Researcher: The surface our nanobody covers is an almost entirely helical face of a Rap1a immunity protein domain-containing protein from Hyphobacterium.

The target sequence is MLTVLAAALSLTAQTAEFTHDPDLLSQYMVQACQVQQVGRNGATEAENLPFCTCLDGELASNASDELYRIFALGSQGAIGEDAQIDAAMAQAESQRIFLEMPAEEQAGVQPVLQSAVLACRDEAPVTTSAQ

The starting nanobody is QVQLVESGGGLVQTGDSLRLSCAASGRTPSNSAMGWFRQAPGKERELVAAIFDDDAIIYYADFAKGRFTISRDNAKNMLYLRMSSLKPEDTAVYYCAALRFYMDILEIKVEQYWGQGTQVTVSS

Modelled complex:
């Protein structure tokens, strides 16, 4: 049917309706954090939950609403097949939000993330398997 | 290193069409987005359109929808913006940009590359 091709050309350009619900964004952030940390440190998702919960709380408290959406959606994009939403669309939406930010707010993205990571470093799991 | 050079700007009349071109030299990074921005005098630079994820995802600003078309030719390292039904409020310097956006939970790295811009002037 020719209608599928026409729809793909004219209507697929926009991703504007990802959630703004802070509870759902928090769920995306924590789940993506747990997945990435398992790959990074080898601890279980459950063992990584204290760090990821702390990180989410710090970002929710200290990032602007737009910046928090960048982190939550971008983190879903970063975990690909493990994402709870369309990973490619989530990554594109986070990049779009970033591109539309004023330059001074763009410059603040990395410091906000680094501060949150530092604040939560003591919540990270200790792995003893390498002994 | 990526260098971006825009061309195709000029003076046109309301209702005209114009195609902007952006030549990229060097290797575009994997997972990069490419897009067109514009800046009118006294205003902030604003996103016009962007291509993400190997052309699978395209974004248009509201003012561009239905009038502008972004496309990319990867074999020639070219990005295009075809503009139709031009209005005086489309008068701006148009910039080509490439963005590499790497994000993981512990760090975010952003690399931006910008062209010099090409002037588009739309007369009444």
């Amino acid at each position: 049917m020719l209608t599928v091709l026409a729809a793909a050309l004219s209507l697929t350009a926009q991703t504007a309706e990802f959630t703004h619900d802070p509870d759902l964004l928090s769920q995306y952030m924590v789940q993506a954090c747990q997945v990435q940390q398992v790959g990074r440190n080898g601890a279980t998702e459950a063992e990584n939950l204290p760090f990821c919960t702390c990180l989410d709380g710090e970002l929710a408290s200290n990032a602007s609403d737009e910046l928090y959406r960048i982190f939550a959606l971008g983190s879903q994009g970063a975990i690909g097949e493990d994402a709870q939403i369309d990973a490619a669309m989530a990554q594109a939406e986070s990049q779009r939000i970033f591109l539309e930010m004023p330059a001074e707010e763009q410059a603040g993205v990395q410091p906000v993330l680094q501060s949150a990571v530092l604040a939560c470093r003591d919540e990270a799991p200790v792995t003893t398997s390498a002994q | 290193q990526v260098q971006l050079v825009e061309s195709g700007g000029g003076l046109v009349q309301t209702g005209d069409s114009l195609r902007l071109s952006c030549a990229a030299s060097g290797r575009t990074p994997s997972n990069s987005a490419m897009g067109w921005f514009r800046q009118a005098p006294g205003k902030e630079r604003e996103l016009v359109a962007a291509i993400f994820d190997d052309d699978a995802i395209i974004y248009y600003a509201d003012f561009a929808k239905g009038r502008f078309t972004i496309s990319r030719d990867n074999a020639k390292n070219m990005l295009y913006l075809r503009m139709s039904s031009l209005k005086p409020e489309d008068t701006a310097v148009y910039y080509c940009a490439a963005l590499r956006f790497y994000m993981d939970i512990l760090e975010i790295k952003v690399e931006q590359y910008w062209g010099q811009g090409t002037q588009v002037t739309v007369s009444s």

How do they fit together?

Modeller: The structures and outcomes here all come from computer prediction, and none is a laboratory measurement. Numbering runs sequentially along each chain, with no antibody scheme. The nanobody's CDR2 and nearby framework lie against the target's stretch from Ala88 to Glu100. CDR3 reaches across several helices, meeting hydrophobic target residues such as Leu55, Phe71 and Phe98, along with the charged Arg40.

Researcher: The first trial changes the binder's Ile108 to Tyr, in CDR3. The isoleucine rests against the target's Val109, Gln110 and Leu113. What happens?

Modeller: The variant outperforms the start in silico by a wide margin and becomes the running best. Tyrosine keeps the target's Val109 and trades the other contacts for Ile70, Phe71 and Phe98. Its longer, flat side chain probably reaches an aromatic, hydrophobic patch that isoleucine leaves poorly filled.

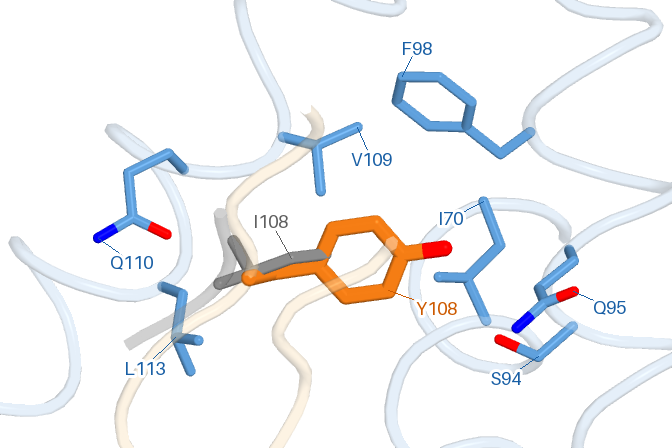
Binder Ile108 to Tyr, with the old side chain gray, the new one orange, and target residues including Ile70, Phe98 and Val109 blue. In every panel, a dashed line is a polar contact in that particular model; the text goes by what most predictions agree on, which may be fewer bonds.

Researcher: In CDR2, the binder's Tyr59 lies against the target's Arg96 and hydrogen bonds to Glu100. What about Tyr59 to Leu?

Modeller: That underperforms the running best in silico. Leucine still touches Arg96 but loses Glu100, and the binder's Phe52 comes away from Arg96. The tyrosine ring may supply a broad surface for the arginine and support for neighbouring contacts.

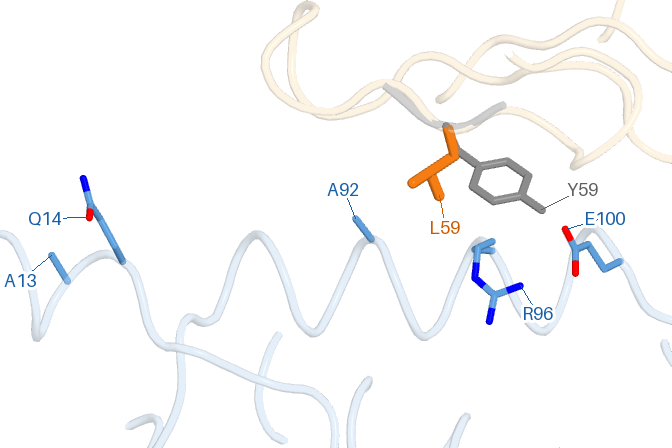
Binder Tyr59 to Leu, with the target's Ala92, Arg96 and Glu100.

Researcher: The binder's Ala33, in CDR1, only grazes the target's Gln95. How does Ala33 to His fare?

Modeller: In silico it underperforms, so alanine stays. Histidine gains a hydrogen bond to Gln95, which leaves the outcome unexplained by contacts alone. Burying a bulkier polar group may cost more than the bond returns.

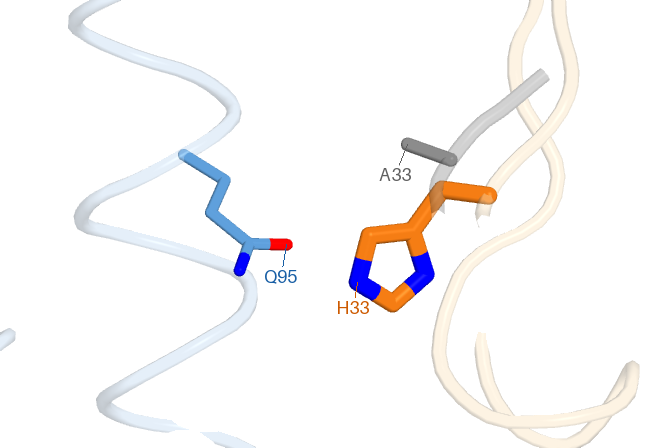
Binder Ala33 to His, beside the target's Gln95.

Researcher: Take Val110 to Ser in the binder's CDR3, where valine sits against the target's Phe98.

Modeller: It underperforms the running best badly in silico. Serine still meets Phe98, while the binder's Leu47 loses the target's Leu99. A small polar side chain is probably poor cover for an aromatic ring, even when the two remain in contact.

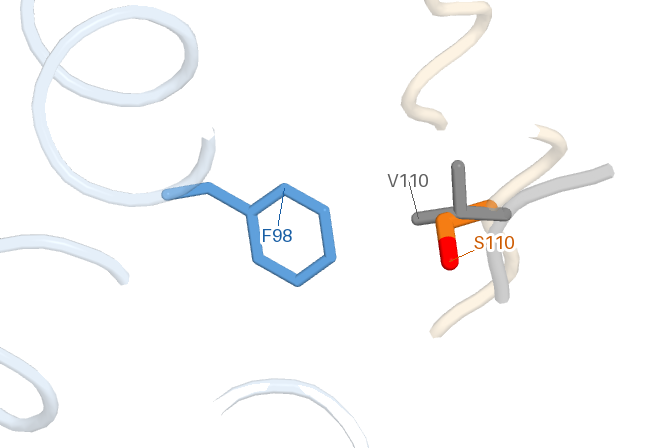
Binder Val110 to Ser, beside the target's Phe98.

Researcher: And the binder's Ile58 to Tyr? This CDR2 residue just brushes the target's Ala13 and Gln14.

Modeller: The two designs are about level in silico, and the change is not kept. Tyrosine makes only a glancing contact with the target's Leu11, so this position seems peripheral.

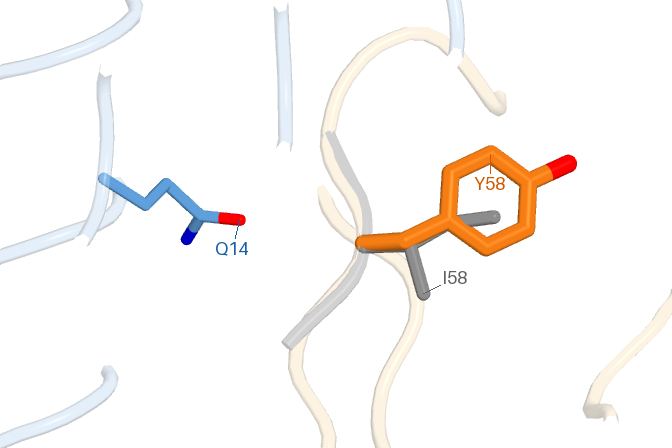
Binder Ile58 to Tyr, near the target's Gln14.

Researcher: This trial pairs Phe101 to Tyr with Glu107 to Leu, both in the binder's CDR3. Phe101 contacts the target's Gln95 and Phe98, while Glu107 hardly reaches Leu113.

Modeller: Together they underperform in silico, and neither is carried forward. Tyr101 keeps Gln95 and hydrogen bonds to the target's Ser94, but loses Phe98. Leu107 only skims the target's Gln110 and Leu113. Giving up aromatic packing for a polar bond could be the cost, though this trial cannot separate the changes.

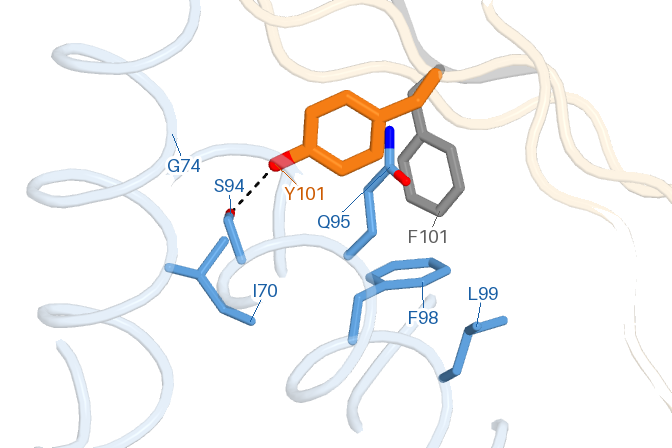
Binder Phe101 to Tyr, with the target's Ser94, Gln95 and Phe98.

Researcher: What about the binder's Ile57 to Phe together with Leu99 to Arg? Ile57, in CDR2, covers the target's Ala88, Met89 and Ala92. The binder's Leu99, in CDR3, meets the target's own Leu99.

Modeller: This pair underperforms by a large margin in silico. The prediction cannot place the nanobody reliably, so there are no new contacts to interpret. Arginine could bury a charge against leucine, or phenylalanine could crowd the helix, but neither change can be singled out.

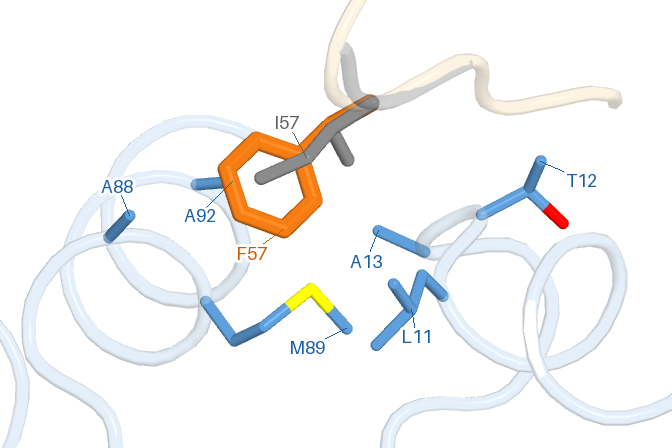
Binder Ile57 to Phe, with the variant overlaid on the earlier design's pose near the target's Ala88, Met89 and Ala92.

Researcher: The binder's Asp104, in CDR3, forms a salt bridge with the target's Arg40. What does Asp104 to Ala do?

Modeller: It heavily underperforms the running best in silico. Alanine touches the target's Ser75, and the salt bridge is gone. Nearby contacts shift too, with the binder's Met103 leaving the target's Gly74 and Ile105 leaving Cys33. The charge pair probably helps hold this part of the loop in place.

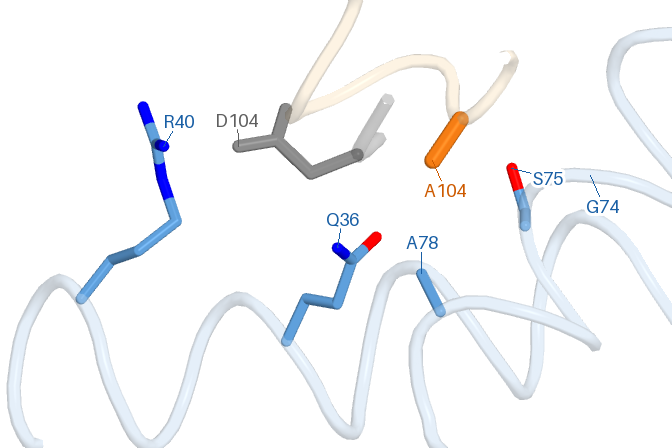
Binder Asp104 to Ala, with the target's Gln36, Arg40 and Ser75.

Researcher: Consider Ile105 to Ser with Tyr108 to Glu in the binder's CDR3. Ile105 nestles among the target's Met29, Cys33, Gln36 and Leu55, and its backbone hydrogen bonds to Gln36. Tyr108 covers the target's Ile70, Phe71, Phe98 and Val109.

Modeller: In silico, the variant underperforms severely. Ser105 keeps Cys33 and the backbone bond and adds a hydrogen bond to Gln36, but loses Met29 and Leu55. Glu108 touches the target's Val109 and Gln110, abandoning the aromatic patch. Both changes remove hydrophobic packing, a likely cause, although their shares are unknown.

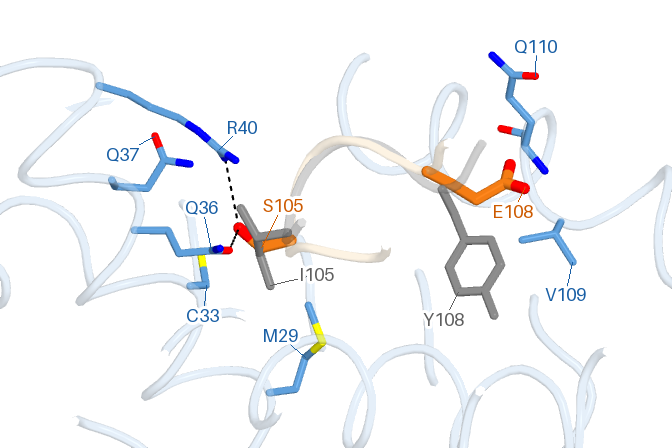
Binder Ile105 to Ser and Tyr108 to Glu, with the target's Met29, Cys33, Gln36, Val109 and Gln110.

Researcher: How about the binder's Ile57 to Pro with Met103 to Ile? Ile57 still spans the target's Ala88, Met89 and Ala92, and Met103, in CDR3, rests on Gly74.

Modeller: The pair outperforms in silico and becomes the running best, joining Tyr108. Pro57 retains only Met89, and Ile103 stays on Gly74. The binder's Tyr108 now hydrogen bonds to the side chain and backbone of the target's Ser94. Proline restricts the backbone and isoleucine is less flexible than methionine, so the loops may settle better, but the credit belongs to the pair.

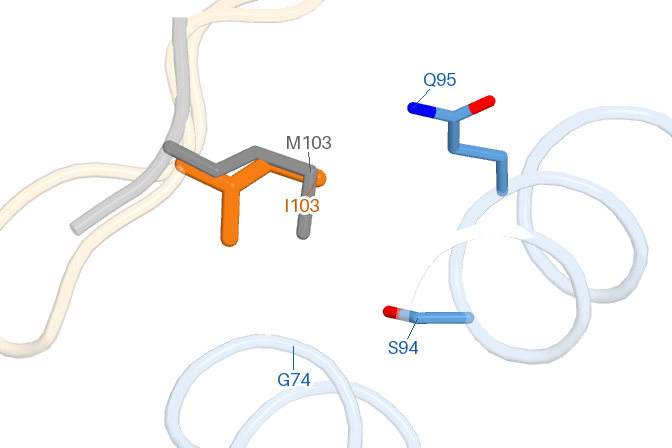
Binder Met103 to Ile, with the target's Gly74, Ser94 and Gln95.

Researcher: On that design, what about the binder's Asp104 to Asn? The aspartate is still paired with the target's Arg40.

Modeller: It underperforms the running best in silico, and the gap is large. Asparagine lies against the target's Gly74 and Ser75 with no salt bridge, and the binder's Ile105 loses its packing and backbone bond with Gln36. Asparagine is nearly the same shape as aspartate but neutral. Taken with the alanine result, this points to the negative charge as what matters.

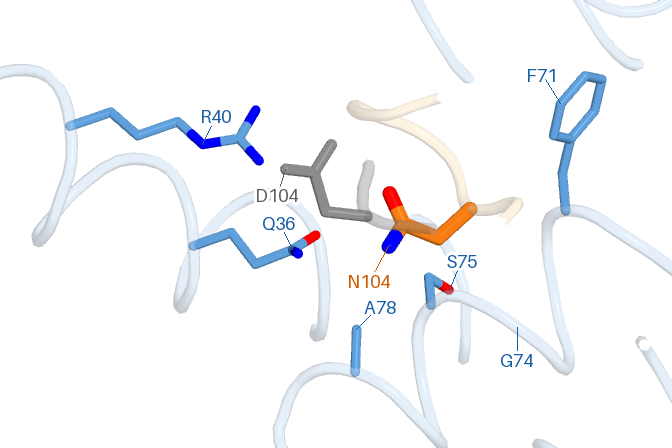
Binder Asp104 to Asn, with the target's Gln36, Arg40, Gly74 and Ser75.

Researcher: Now the binder's Tyr59 to Asn, where tyrosine contacts the target's Arg96 and hydrogen bonds to Glu100.

Modeller: Asparagine underperforms tyrosine in silico. It keeps both the Arg96 contact and the Glu100 bond, so the contacts give no direct explanation. Since leucine also falls short here, the shared loss of the large aromatic ring is a plausible reason.

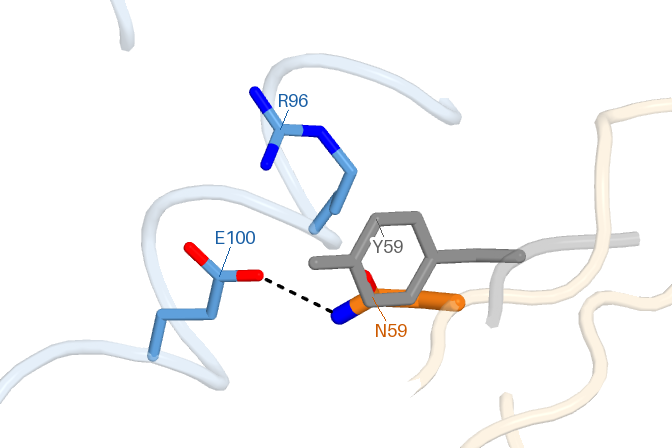
Binder Tyr59 to Asn, with the target's Arg96 and Glu100.

Researcher: What does the binder's Glu107 to Leu do alone? The glutamate has only faint contact with the target's Gln110 and Leu113.

Modeller: It roughly matches the running best in silico, so glutamate stays. Leucine is just as loosely engaged with the same residues. That suggests Phe101 to Tyr causes the earlier pair's drop, although the surrounding design differs between the trials.

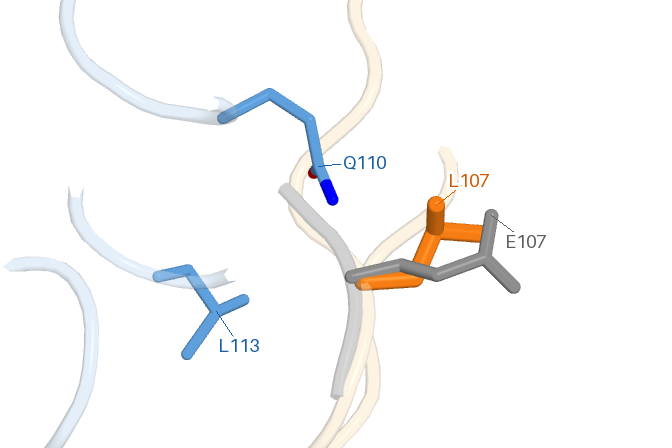
Binder Glu107 to Leu, near the target's Gln110 and Leu113.

Researcher: Take the binder's Ala50 to Leu with Ile103 to Trp. Ala50, in CDR2, scarcely meets the target's Leu99, and Ile103 sits on Gly74.

Modeller: The combination underperforms sharply in silico. Leu50 now presses on the target's Leu99, while Trp103 spreads over Phe71, Gly74, Ser75, Ala78 and Leu113 and hydrogen bonds to the Gly74 backbone. However, the binder's Phe52 loses the target's Arg96 and Leu99, and Tyr108 loses its bond to the Ser94 backbone. Added bulk at either position may displace established contacts.

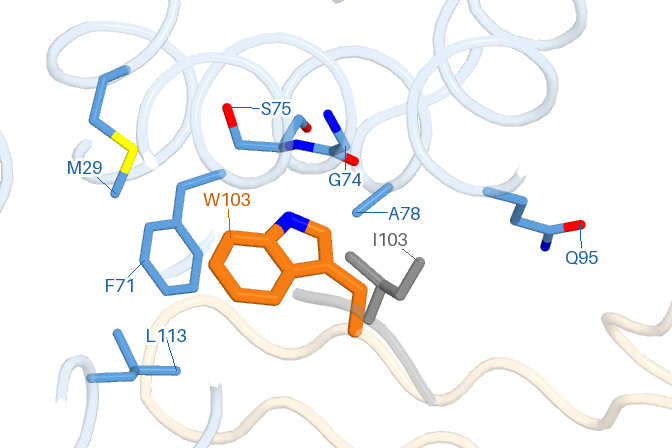
Binder Ile103 to Trp, with the target's Phe71, Gly74, Ser75, Ala78 and Leu113.

Researcher: And the binder's Asp54 to Trp with Tyr108 to Ile? Asp54, in CDR2, touches the target's Ala88. Tyr108 covers the target's Ile70, Phe71, Phe98 and Val109, hydrogen bonds to Ser94, and bonds through its backbone to Gln110.

Modeller: This variant greatly underperforms the running best in silico. Trp54 lies along the target's Ala88, Gln91, Ala92 and Gln95 and bonds to the Ala88 backbone, but the binder's Phe52 loses Gln95, Arg96 and Leu99. Ile108 touches the target's Phe71, Val109 and Leu113 without the tyrosine's hydrogen bonds. The drop fits the first trial's preference for tyrosine, though tryptophan may contribute.

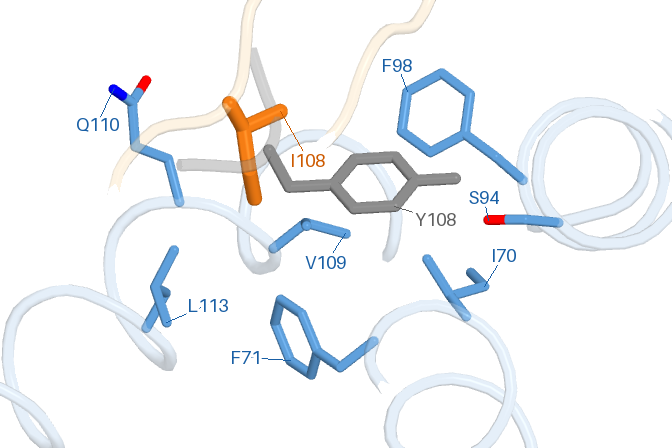
Binder Tyr108 to Ile, with the target's Ile70, Phe71, Ser94, Phe98, Val109 and Leu113.

Researcher: Which design is best overall?

Modeller: The one carrying Ile108 to Tyr, Ile57 to Pro and Met103 to Ile. It far outperforms the start in silico, and its interface is predicted with confidence.

Its sequence is QVQLVESGGGLVQTGDSLRLSCAASGRTPSNSAMGWFRQAPGKERELVAAIFDDDAPIYYADFAKGRFTISRDNAKNMLYLRMSSLKPEDTAVYYCAALRFYIDILEYKVEQYWGQGTQVTVSS

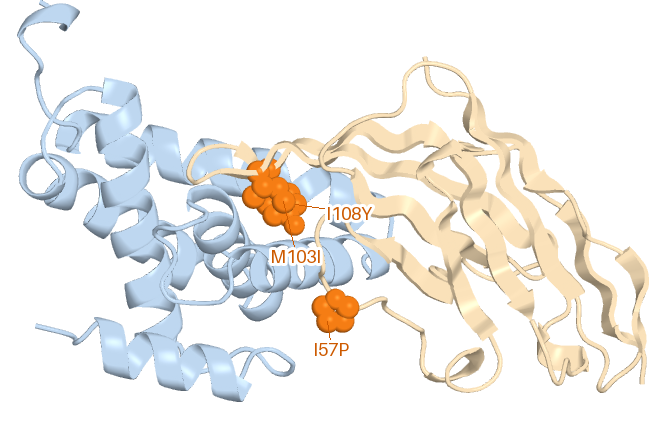
The whole final complex, with the target pale blue, the binder pale orange, and side chains that differ from the start as orange spheres.

Researcher: So what does this target want from a binder?

Modeller: The predictions favor a largely hydrophobic CDR3 with a well-placed negative charge. At binder position 108 they favor tyrosine, whose ring meets the target's Ile70, Phe71 and Phe98 while its hydroxyl reaches Ser94. At 104 they favor aspartate, opposite the target's Arg40. The binder's Val110 and, less certainly, Phe101 suit the target's Phe98 as nonpolar side chains. Ile105 and Leu106 cover the hydrophobic surface around the target's Leu55 and Phe51, though neither is varied alone.

In CDR2, the predictions favor Tyr59 against the target's Arg96 and Glu100, with the binder's Phe52 seated on the same helix. Pro57 and CDR3's Ile103 are favored as a pair, while binder positions 58 and 107 seem tolerant. The predictions count against neutralizing Asp104, making the hydrophobic contacts polar, and adding bulk that gains contacts while dislodging existing ones.